The target is a phage protein from Roseospira.

Target sequence: MGWDDVADALAVTCRDHFGRPVTVQTLDPETGAIGAPYEIVAIFDRPAHPVDAGNSVAVSDSRPCLWLRLADCLVEPESGDRITIDGVPWTVAEKVEDGAGNARLYLHEG

Starting minibinder: SLIEAFKLVLEAKLGKPIPEKVEKKLEKGESKHYNEFYRRLKKGKFPFSKESLKEFAERTYEELLKQ

Folding the sequences together gives this model.
């Protein structure tokens, strides 16, 4: 089994072990139309409120983020897309891909 | 299971089955590197690139051999 295969098996396992259902809606940047919602499983990390974790805006890892496999998405998420997690709306602010078919989406509420 | 998926990563690095001594130590939670890896994975904060996985596999294996 090659490295790409073991990396993908690990990513699938992580998704299944740590993930939760989230709803994705793609924004059409030309029209502003919001696409039909669909569900994927992704890992959501929401750092504690600044009082609990200290107030450091310089630490990028303190931002709410969503980790996912790009292959699970009907359309790869981009900045401006809408994510709903437990009924709470989020907007994709930034996407960082890992070169192995996965991505972290940094989110802001709203 | 997550630990079984990671054993496959170690075997890919070694090109052979992992030694039973290393396997047992990993299963008992005796790797600091694996425990940190688990915490990062839980938050979605580990890049799955070939380079990152190879480096992490090496550190974990060397740690468990030294014990």
């Amino acid at each position: 089994m090659g490295w790409d295969d073991v990396a993908d098996a690990l990513a699938v396992t992580c998704r299944d072990h740590f993930g939760r259902p989230v709803t994705v809606q793609t924004l059409d940047p030309e029209t502003g139309a919001i696409g039909a919602p669909y569900e994927i499983v992704a890992i959501f990390d929401r750092p504690a409120h600044p009082v609990d974790a200290g107030n450091s805006v310089a630490v990028s890892d303190s931002r709410p983020c969503l980790w996912l496999r790009l292959a699970d998405c009907l359309v790869e998420p981009e900045s401006g897309d809408r994510i709903t997690i437990d009924g709470v709306p989020w907007t994709v602010a930034e996407k960082v891909e890992d070169g192995a078919g996965n991505a972290r989406l940094y989110l802001h509420e709203g | 299971s997550l630990i079984e998926a990671f054993k496959l990563v170690l075997e890919a690095k070694l090109g052979k089955p992992i030694p039973e001594k290393v396997e047992k130590k990993l299963e008992k939670g005796e790797s600091k590197h694996y425990n940190e890896f688990y915490r990062r994975l839980k938050k979605g904060k580990f890049p799955f690139s070939k380079e990152s996985l190879k480096e992490f596999a090496e550190r974990t294996y060397e740690e468990l051999l030294k014990q």

Nothing here is measured: all structures and all effects on binding are a model's predictions.

What happens when the binder takes leucine in place of Lys13, arginine in place of Lys43 and tyrosine in place of Phe48? The lysines touch target Trp3 and Asp45 respectively, while Phe48 reaches from a loop to target Leu10, Ala11, Cys14 and Trp67. The variant is predicted to bind more weakly, so the starting design remains the template, the best so far on which each trial builds. Arg43 gains a salt bridge to target Asp45, but Tyr48 leaves the hydrophobic patch for target Asp98, perhaps because its hydroxyl is costly to bury.

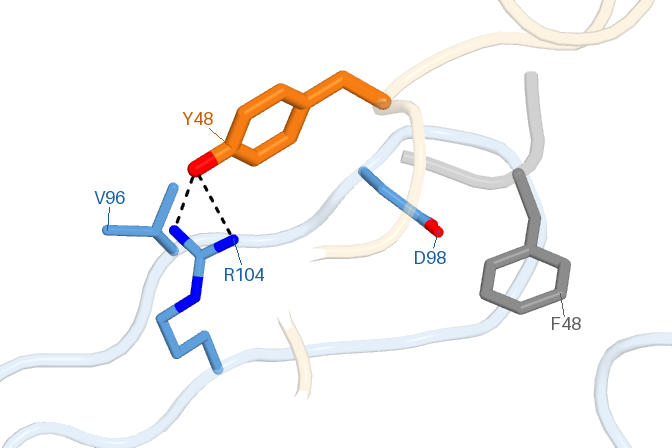
Tyrosine (orange) in place of Phe48 (gray), with target Val96, Asp98 and Arg104 (blue) and the old binder overlaid on the new pose. Here and below, any dashes link polar atoms that lie close in one sampled model; the discussion ignores those that don't recur across predictions.

What about methionine in place of Ala12, phenylalanine in place of Tyr38 and valine in place of Ala57? Ala12 in helix 1 meets target Trp3 and Val6, Tyr38 in helix 3 meets target Phe18, and Ala57 has no lasting contact. The modelled interface deteriorates sharply. Met12 adds target Met1 and Phe38 keeps its partner, but binder Ala5 loses target Leu10 and binder Lys45 loses a hydrogen bond. Extra bulk may disturb the seating of helix 1.

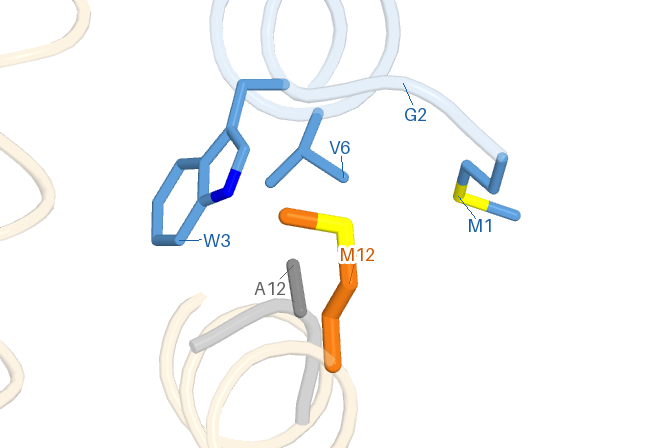
Methionine in place of Ala12, beside target Met1, Gly2, Trp3 and Val6.

How does the binder fare with arginine in place of Lys42, serine in place of Gly44 and methionine in place of Phe48? Lys42 lies against target Phe18, Gly44 grazes target Ile43, Trp67 and Arg104, and Phe48 covers the hydrophobic patch. It is predicted to bind far more weakly. Ser44 gains hydrogen bonds, but Met48 retains only target Leu10, suggesting that the new bonds cannot repay the lost packing.

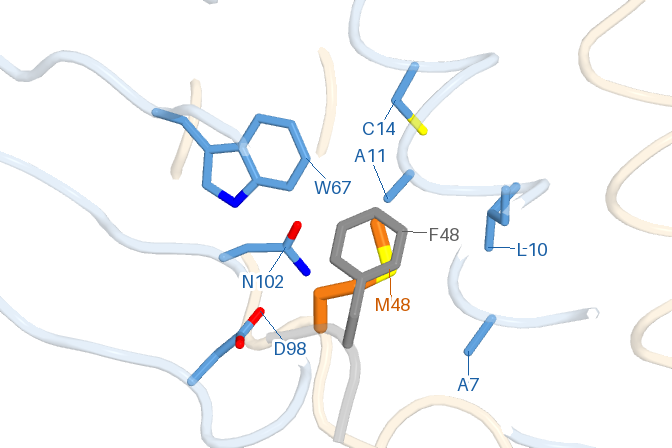
Methionine in place of Phe48, with target Leu10, Ala11, Cys14 and Trp67.

What follows from methionine in place of Lys13, lysine in place of Tyr38 and isoleucine in place of Phe48? The originals meet the target at Trp3, Phe18 and the hydrophobic patch, respectively. The modelled interface deteriorates. Ile48 keeps much of the patch but loses target Cys14 and the backbone hydrogen bond to target Asp98, while Lys38 scarcely reaches Phe18. Losing either aromatic ring could be responsible.

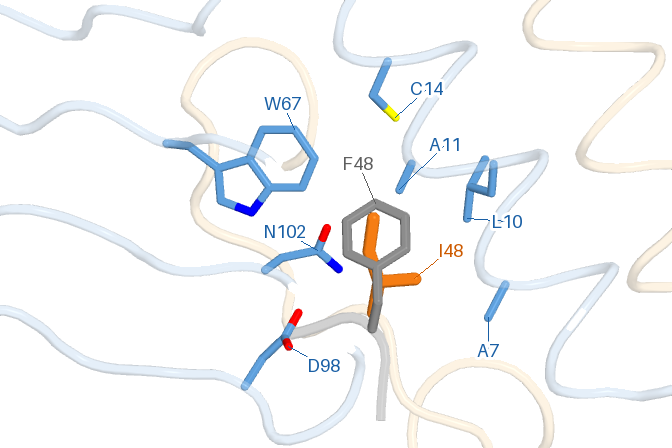
Isoleucine in place of Phe48, among target Ala7, Leu10, Ala11 and Trp67.

And serine in place of Ala12, isoleucine in place of Lys13 and asparagine in place of Lys42? The first two positions touch target Trp3, the last target Phe18. Much weaker binding is predicted. Ile13 and Asn42 keep those partners, but Ser12 touches only target Val6. A hydroxyl may suit this nonpolar spot poorly, though the contacts hardly explain so large an effect.

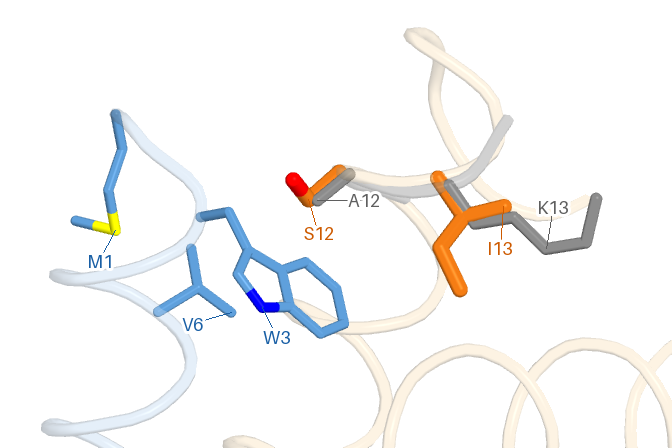
Serine in place of Ala12 and isoleucine in place of Lys13, with target Met1, Trp3 and Val6.

What would you expect from phenylalanine in place of Ser31, glutamate in place of Lys43 and isoleucine in place of Leu53? Ser31 has no regular partner, Lys43 touches target Asp45, and Leu53 in helix 4 rests on target Trp3 and Ala7. This variant is predicted to bind far more weakly, and it cannot be reliably placed on the target. Repulsion between Glu43 and Asp45 is one plausible cause.

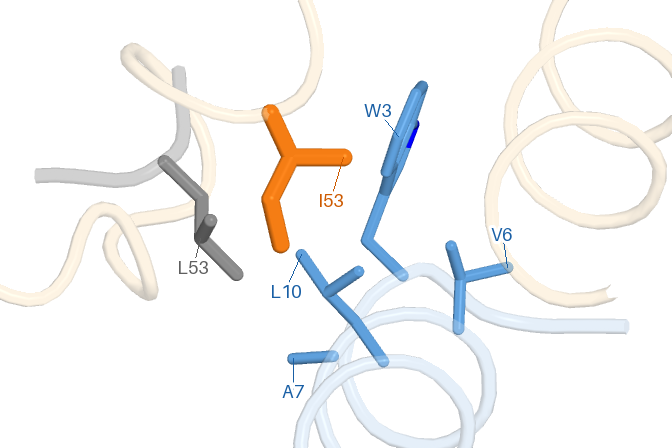
Isoleucine in place of Leu53, with target Trp3, Val6, Ala7 and Leu10.

Ala12, Leu53 and Lys54 of the binder all meet target Trp3, so what comes of phenylalanine in place of Ala12, lysine in place of Leu53 and isoleucine in place of Lys54? The modelled interface deteriorates greatly. All still reach Trp3, but binder Phe48 loses target Leu10 and Ala11 along with its hydrogen bond. The charge of Lys53, now against Leu10, may unsettle that packing.

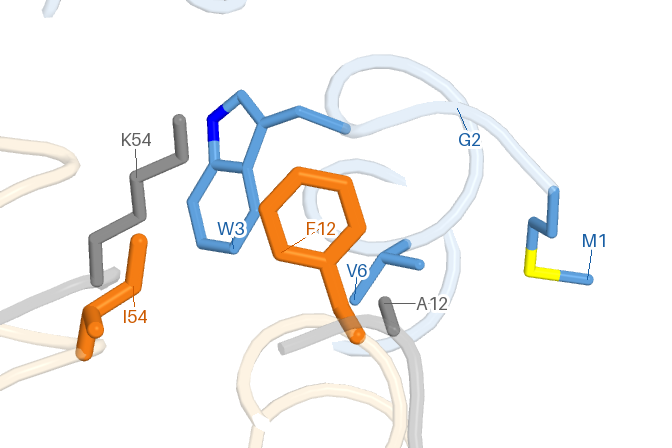
Phenylalanine in place of Ala12 and isoleucine in place of Lys54, around target Gly2, Trp3 and Val6.

What of tyrosine in place of Ala12, isoleucine in place of Lys13 and alanine in place of Phe48? These mutations alter neighbours of target Trp3 and the ring on the hydrophobic patch. Binding is predicted to be far weaker. Tyr12 adds target Gly2, but Ala48 only brushes target Asp98. Binder Phe46 picks up target Ala11 and Cys14, apparently an inadequate substitute.

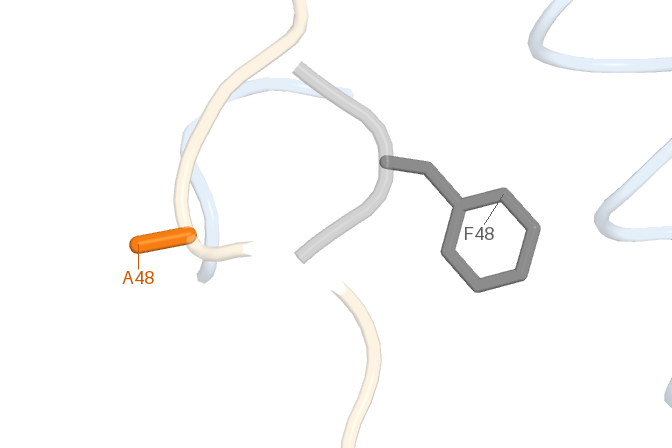
Alanine in place of Phe48, with the old binder overlaid on the new pose and no target residue near enough to draw.

Where do valine in place of Ala5, glycine in place of Lys45 and proline in place of Phe48 lead? Ala5 touches target Leu10 and Thr13, Lys45 touches target Cys65 and hydrogen-bonds to the backbone of target Asp61, and Phe48 occupies its patch. The modelled interface deteriorates. The binder shifts, Pro48 keeps only Leu10, and binder Phe46 settles against target Ile43, Asp45 and Cys65. Glycine and proline probably reshape the loop.

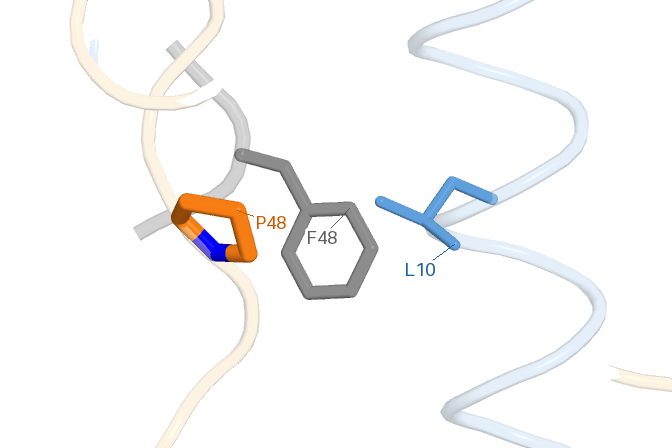
Proline in place of Phe48 near target Leu10, with the old binder overlaid on the new pose.

What if helix 3 carries methionine in place of Tyr38, methionine in place of Leu41 and arginine in place of Lys42? All three originals lie against target Phe18, and Leu41 also meets target Cys14. The design is predicted to bind more tightly and becomes the template. Those contacts persist, and Met41 extends to target Trp67. Binder Leu2 and Val9 gain contacts too, although Phe48 loses its hydrogen bond. Flexible methionine may fit better between the target's rings, but no mutation can be credited alone.

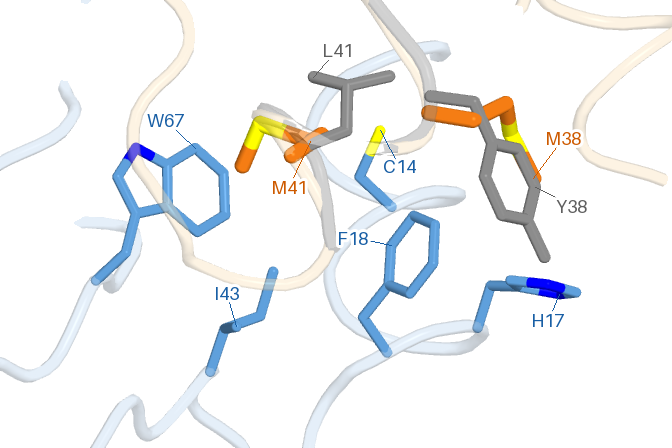
Methionines in place of Leu41 and Tyr38, with target Cys14, Phe18 and Trp67.

How does this template respond to phenylalanine in place of Leu2, glycine in place of Val9 and histidine in place of Arg42? Leu2 touches target Thr13, Cys14, His17 and Phe18; Val9 touches target Trp3, Val6 and Leu10; and Arg42 meets Phe18. The modelled interface deteriorates severely. The binder moves, Gly9 only skims Val6, and His42 has no stable partner. Glycine likely both leaves a gap and loosens helix 1.

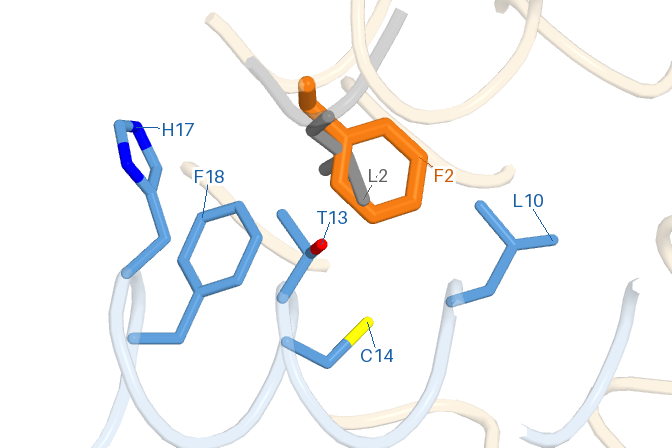
Phenylalanine in place of Leu2, with target Leu10, Thr13, Cys14, His17 and Phe18.

What results from glutamate in place of Leu8, threonine in place of Lys45 and methionine in place of Leu53? Leu8 covers target Val6, Lys45 now forms a salt bridge with target Asp45, and Leu53 meets target Trp3, Ala7 and Leu10. The prediction is much weaker binding. In a shifted pose, Glu8 loses Val6, Thr45 lacks the bridge and Met53 leaves Trp3. These losses may add up.

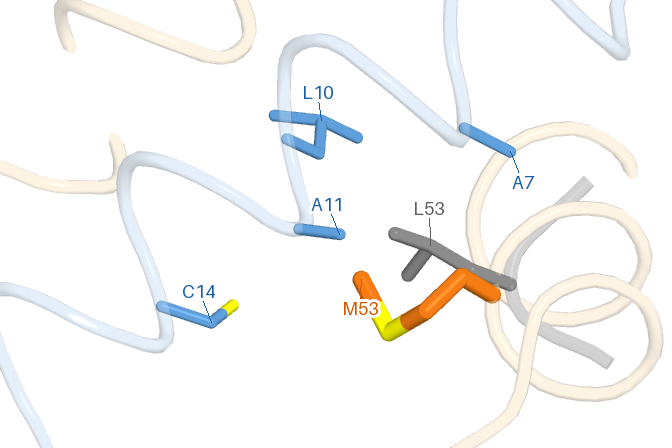
Methionine in place of Leu53 near target Ala7 and Leu10, with the old binder overlaid on the new pose.

And serine in place of Leu2, methionine in place of Lys13 and lysine in place of Arg42? Leu2 lies along target Thr13, Cys14, His17 and Phe18, Lys13 now only grazes target Trp3, and Arg42 touches Phe18. The modelled interface improves, making this the new template. Ser2 and Met13 make scant contact, and Lys42 stays on Phe18. Binder Phe48 regains its backbone hydrogen bond to target Asp98, while binder Lys45 gains target Cys65 but loses its salt bridge. The loop may sit better, but the contacts do not clearly explain the gain.

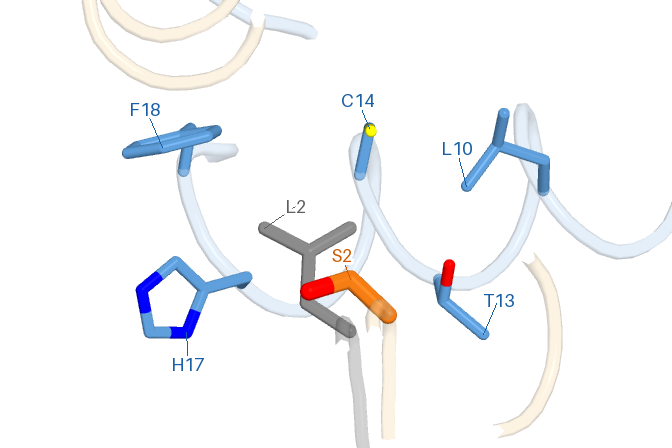
Serine in place of Leu2, with target Leu10, Thr13, Cys14, His17 and Phe18.

What do lysine in place of Leu8, glutamate in place of Lys43 and aspartate in place of Lys50 do? The originals touch target Val6, Asp45 and Trp3, respectively. The variant is predicted to bind far more weakly. None of the replacements holds a contact. Plausibly, Val6 prefers a nonpolar partner, Asp45 repels glutamate, and aspartate is too short to lie along Trp3.

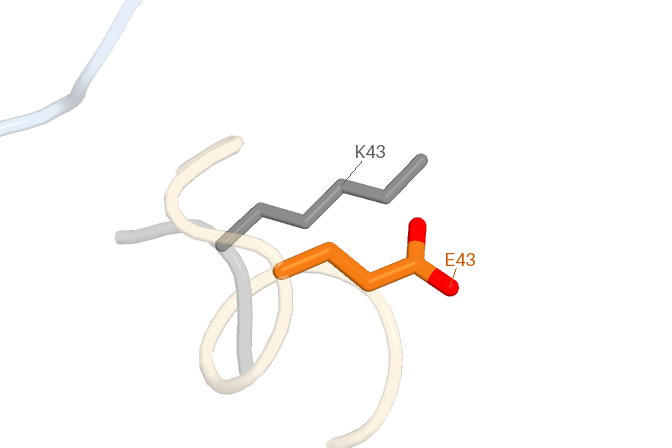
Glutamate in place of Lys43, with the old binder overlaid on the new pose and no target residue within drawing range.

How about glutamate in place of Val9, tryptophan in place of Phe46 and proline in place of Leu53? Val9 and Leu53 both contact target Trp3, while Phe46 brushes target Trp67. Predicted binding weakens greatly, and no dependable arrangement emerges. A buried charge or a proline within helix 4 could each be to blame.

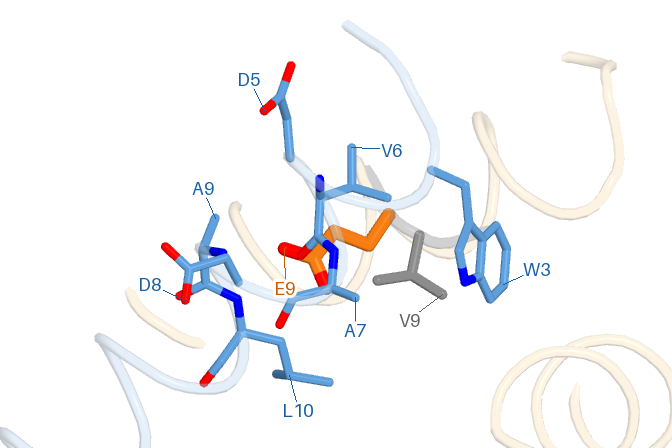
Glutamate in place of Val9, overlaid on the template's pose near target Trp3, Val6 and Leu10.

What changes with glutamate in place of Lys42, valine in place of Phe48 and threonine in place of Ser49? Lys42 meets target Phe18, Phe48 covers target Leu10, Ala11 and Trp67, and Ser49 skims target Asp98 and Ala100. The modelled interface deteriorates markedly. The packing partners remain, but the backbone hydrogen bond of residue 48 switches from Asp98 to target Asn102, and binder Phe6, Val9 and Ala12 lose contacts. The smaller valine may draw the loop in at the expense of helix 1.

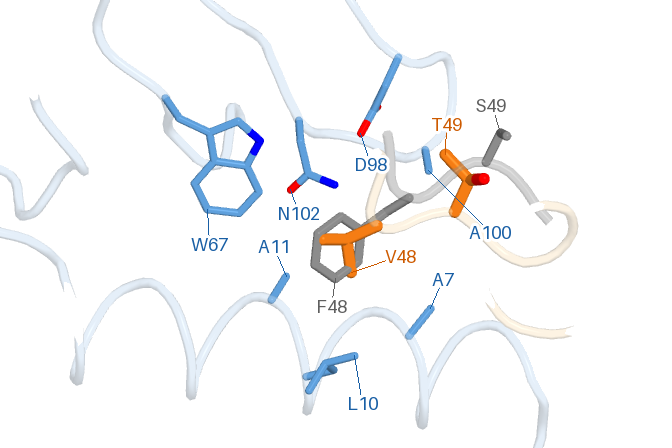
Valine in place of Phe48 and threonine in place of Ser49, with target Leu10, Trp67, Asp98 and Asn102.

What is the effect of isoleucine in place of Phe6, serine in place of Met41 and arginine in place of Lys45? Phe6 touches target Leu10, Met41 spans target Cys14, Phe18 and Trp67, and Lys45 meets target Cys65. Far weaker binding is predicted, with the binder's position left uncertain. Small, polar serine probably cannot fill the methionine's space, though this trial does not isolate it.

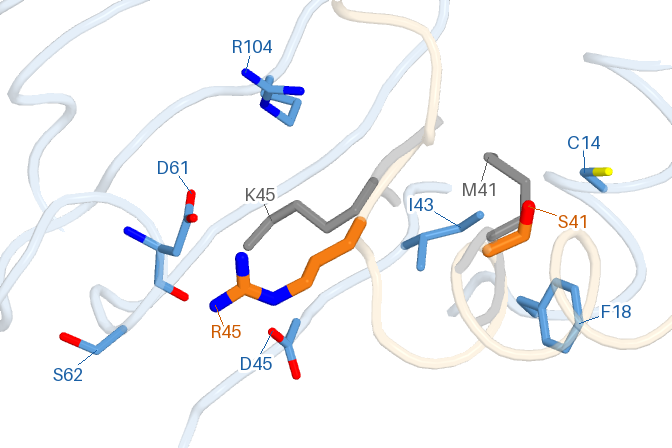
Arginine in place of Lys45 and serine in place of Met41, overlaid on the template's pose with target Cys14, Phe18, Asp45 and Asp61.

What if we have isoleucine in place of Gly44, alanine in place of Phe48 and isoleucine in place of Lys54? Gly44 sits close to target Ile43, Trp67 and Arg104, Phe48 covers the patch, and Lys54 touches target Trp3. The design is predicted to bind much more weakly and finds no trustworthy pose. The loop may be crowded at position 44 and underfilled at 48.

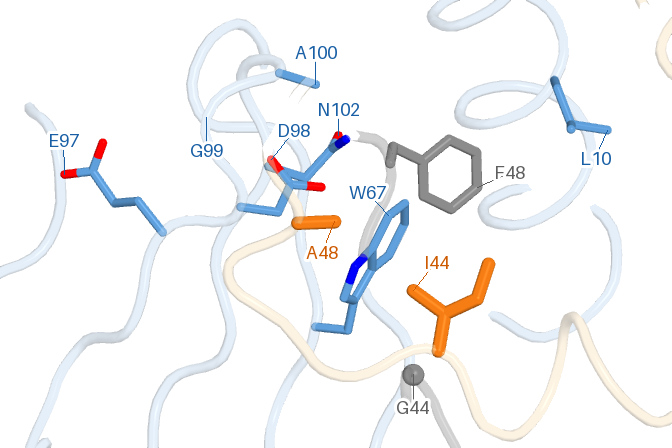
Alanine in place of Phe48 and isoleucine in place of Gly44, overlaid on the template's pose with target Leu10, Trp67 and Asp98.

What comes of asparagine in place of Ser1, tryptophan in place of Phe6 and leucine in place of Lys50? Ser1 grazes target Thr13, Phe6 meets target Leu10, and Lys50 lies on target Trp3. The modelled interface deteriorates steeply. Trp6 keeps Leu10, but Leu50 trades Trp3 for target Ala100, and binder Phe48 loses its hydrogen bond. The change at position 50 may tug on the adjoining loop.

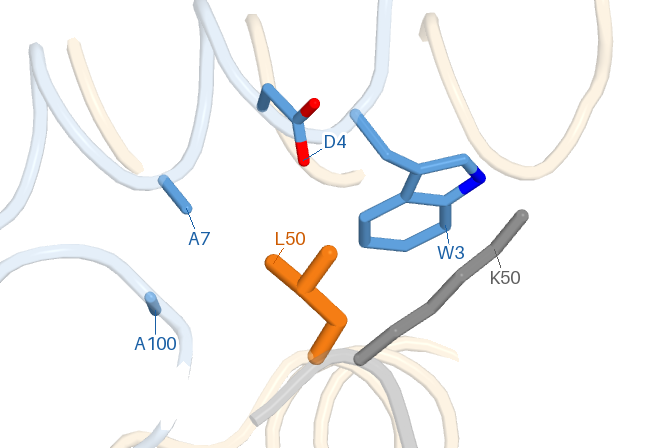
Leucine in place of Lys50, with target Trp3, Asp4, Ala7 and Ala100.

The best design overall is predicted to bind far more tightly than the start. It carries serine in place of Leu2 and methionines in place of Lys13, Tyr38 and Leu41, with position 42 back to lysine.

Final sequence: SSIEAFKLVLEAMLGKPIPEKVEKKLEKGESKHYNEFMRRMKKGKFPFSKESLKEFAERTYEELLKQ

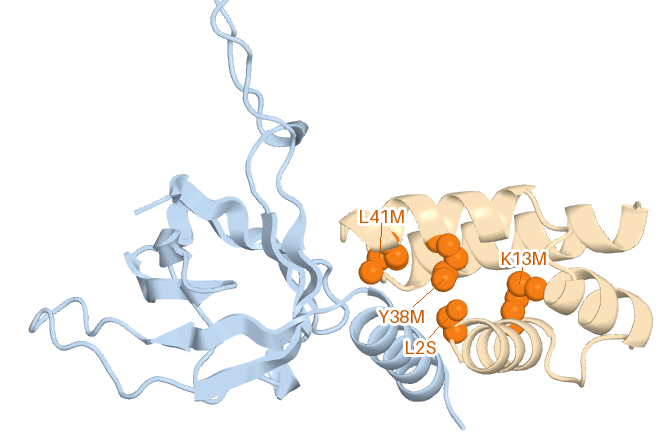
The final complex, with the target pale blue, the binder pale orange and side chains that differ from the start as orange spheres.

So what does this target want from a binder? The predictions favor nonpolar cover for its helical face, although mutations made in groups leave each preference an inference. Target Trp3 and Val6 take the binder's aliphatic Leu8, Val9, Ala12 and Leu53, with the long chains of Lys50 and Lys54 alongside. Binder Ala5, Phe6 and Phe37 surround target Leu10. Flexible methionines at binder positions 38 and 41 suit target Phe18, with Met41 also reaching target Cys14 and Trp67. In the binder's loop, the predictions favor lysines at 43 and 45, near target Asp45 and Cys65, and phenylalanine at 48, its ring on target Leu10, Ala11 and Trp67 and its backbone bonded to target Asp98.

They disfavor every tested variant that replaces binder Phe48, Ala12 or Leu53, as well as those with a charge at 8 or 9, glycine at 9, serine at 41 or an acid at 43. In these models, an extra hydrogen bond or salt bridge does not appear to make up for lost hydrophobic packing at the centre of the interface.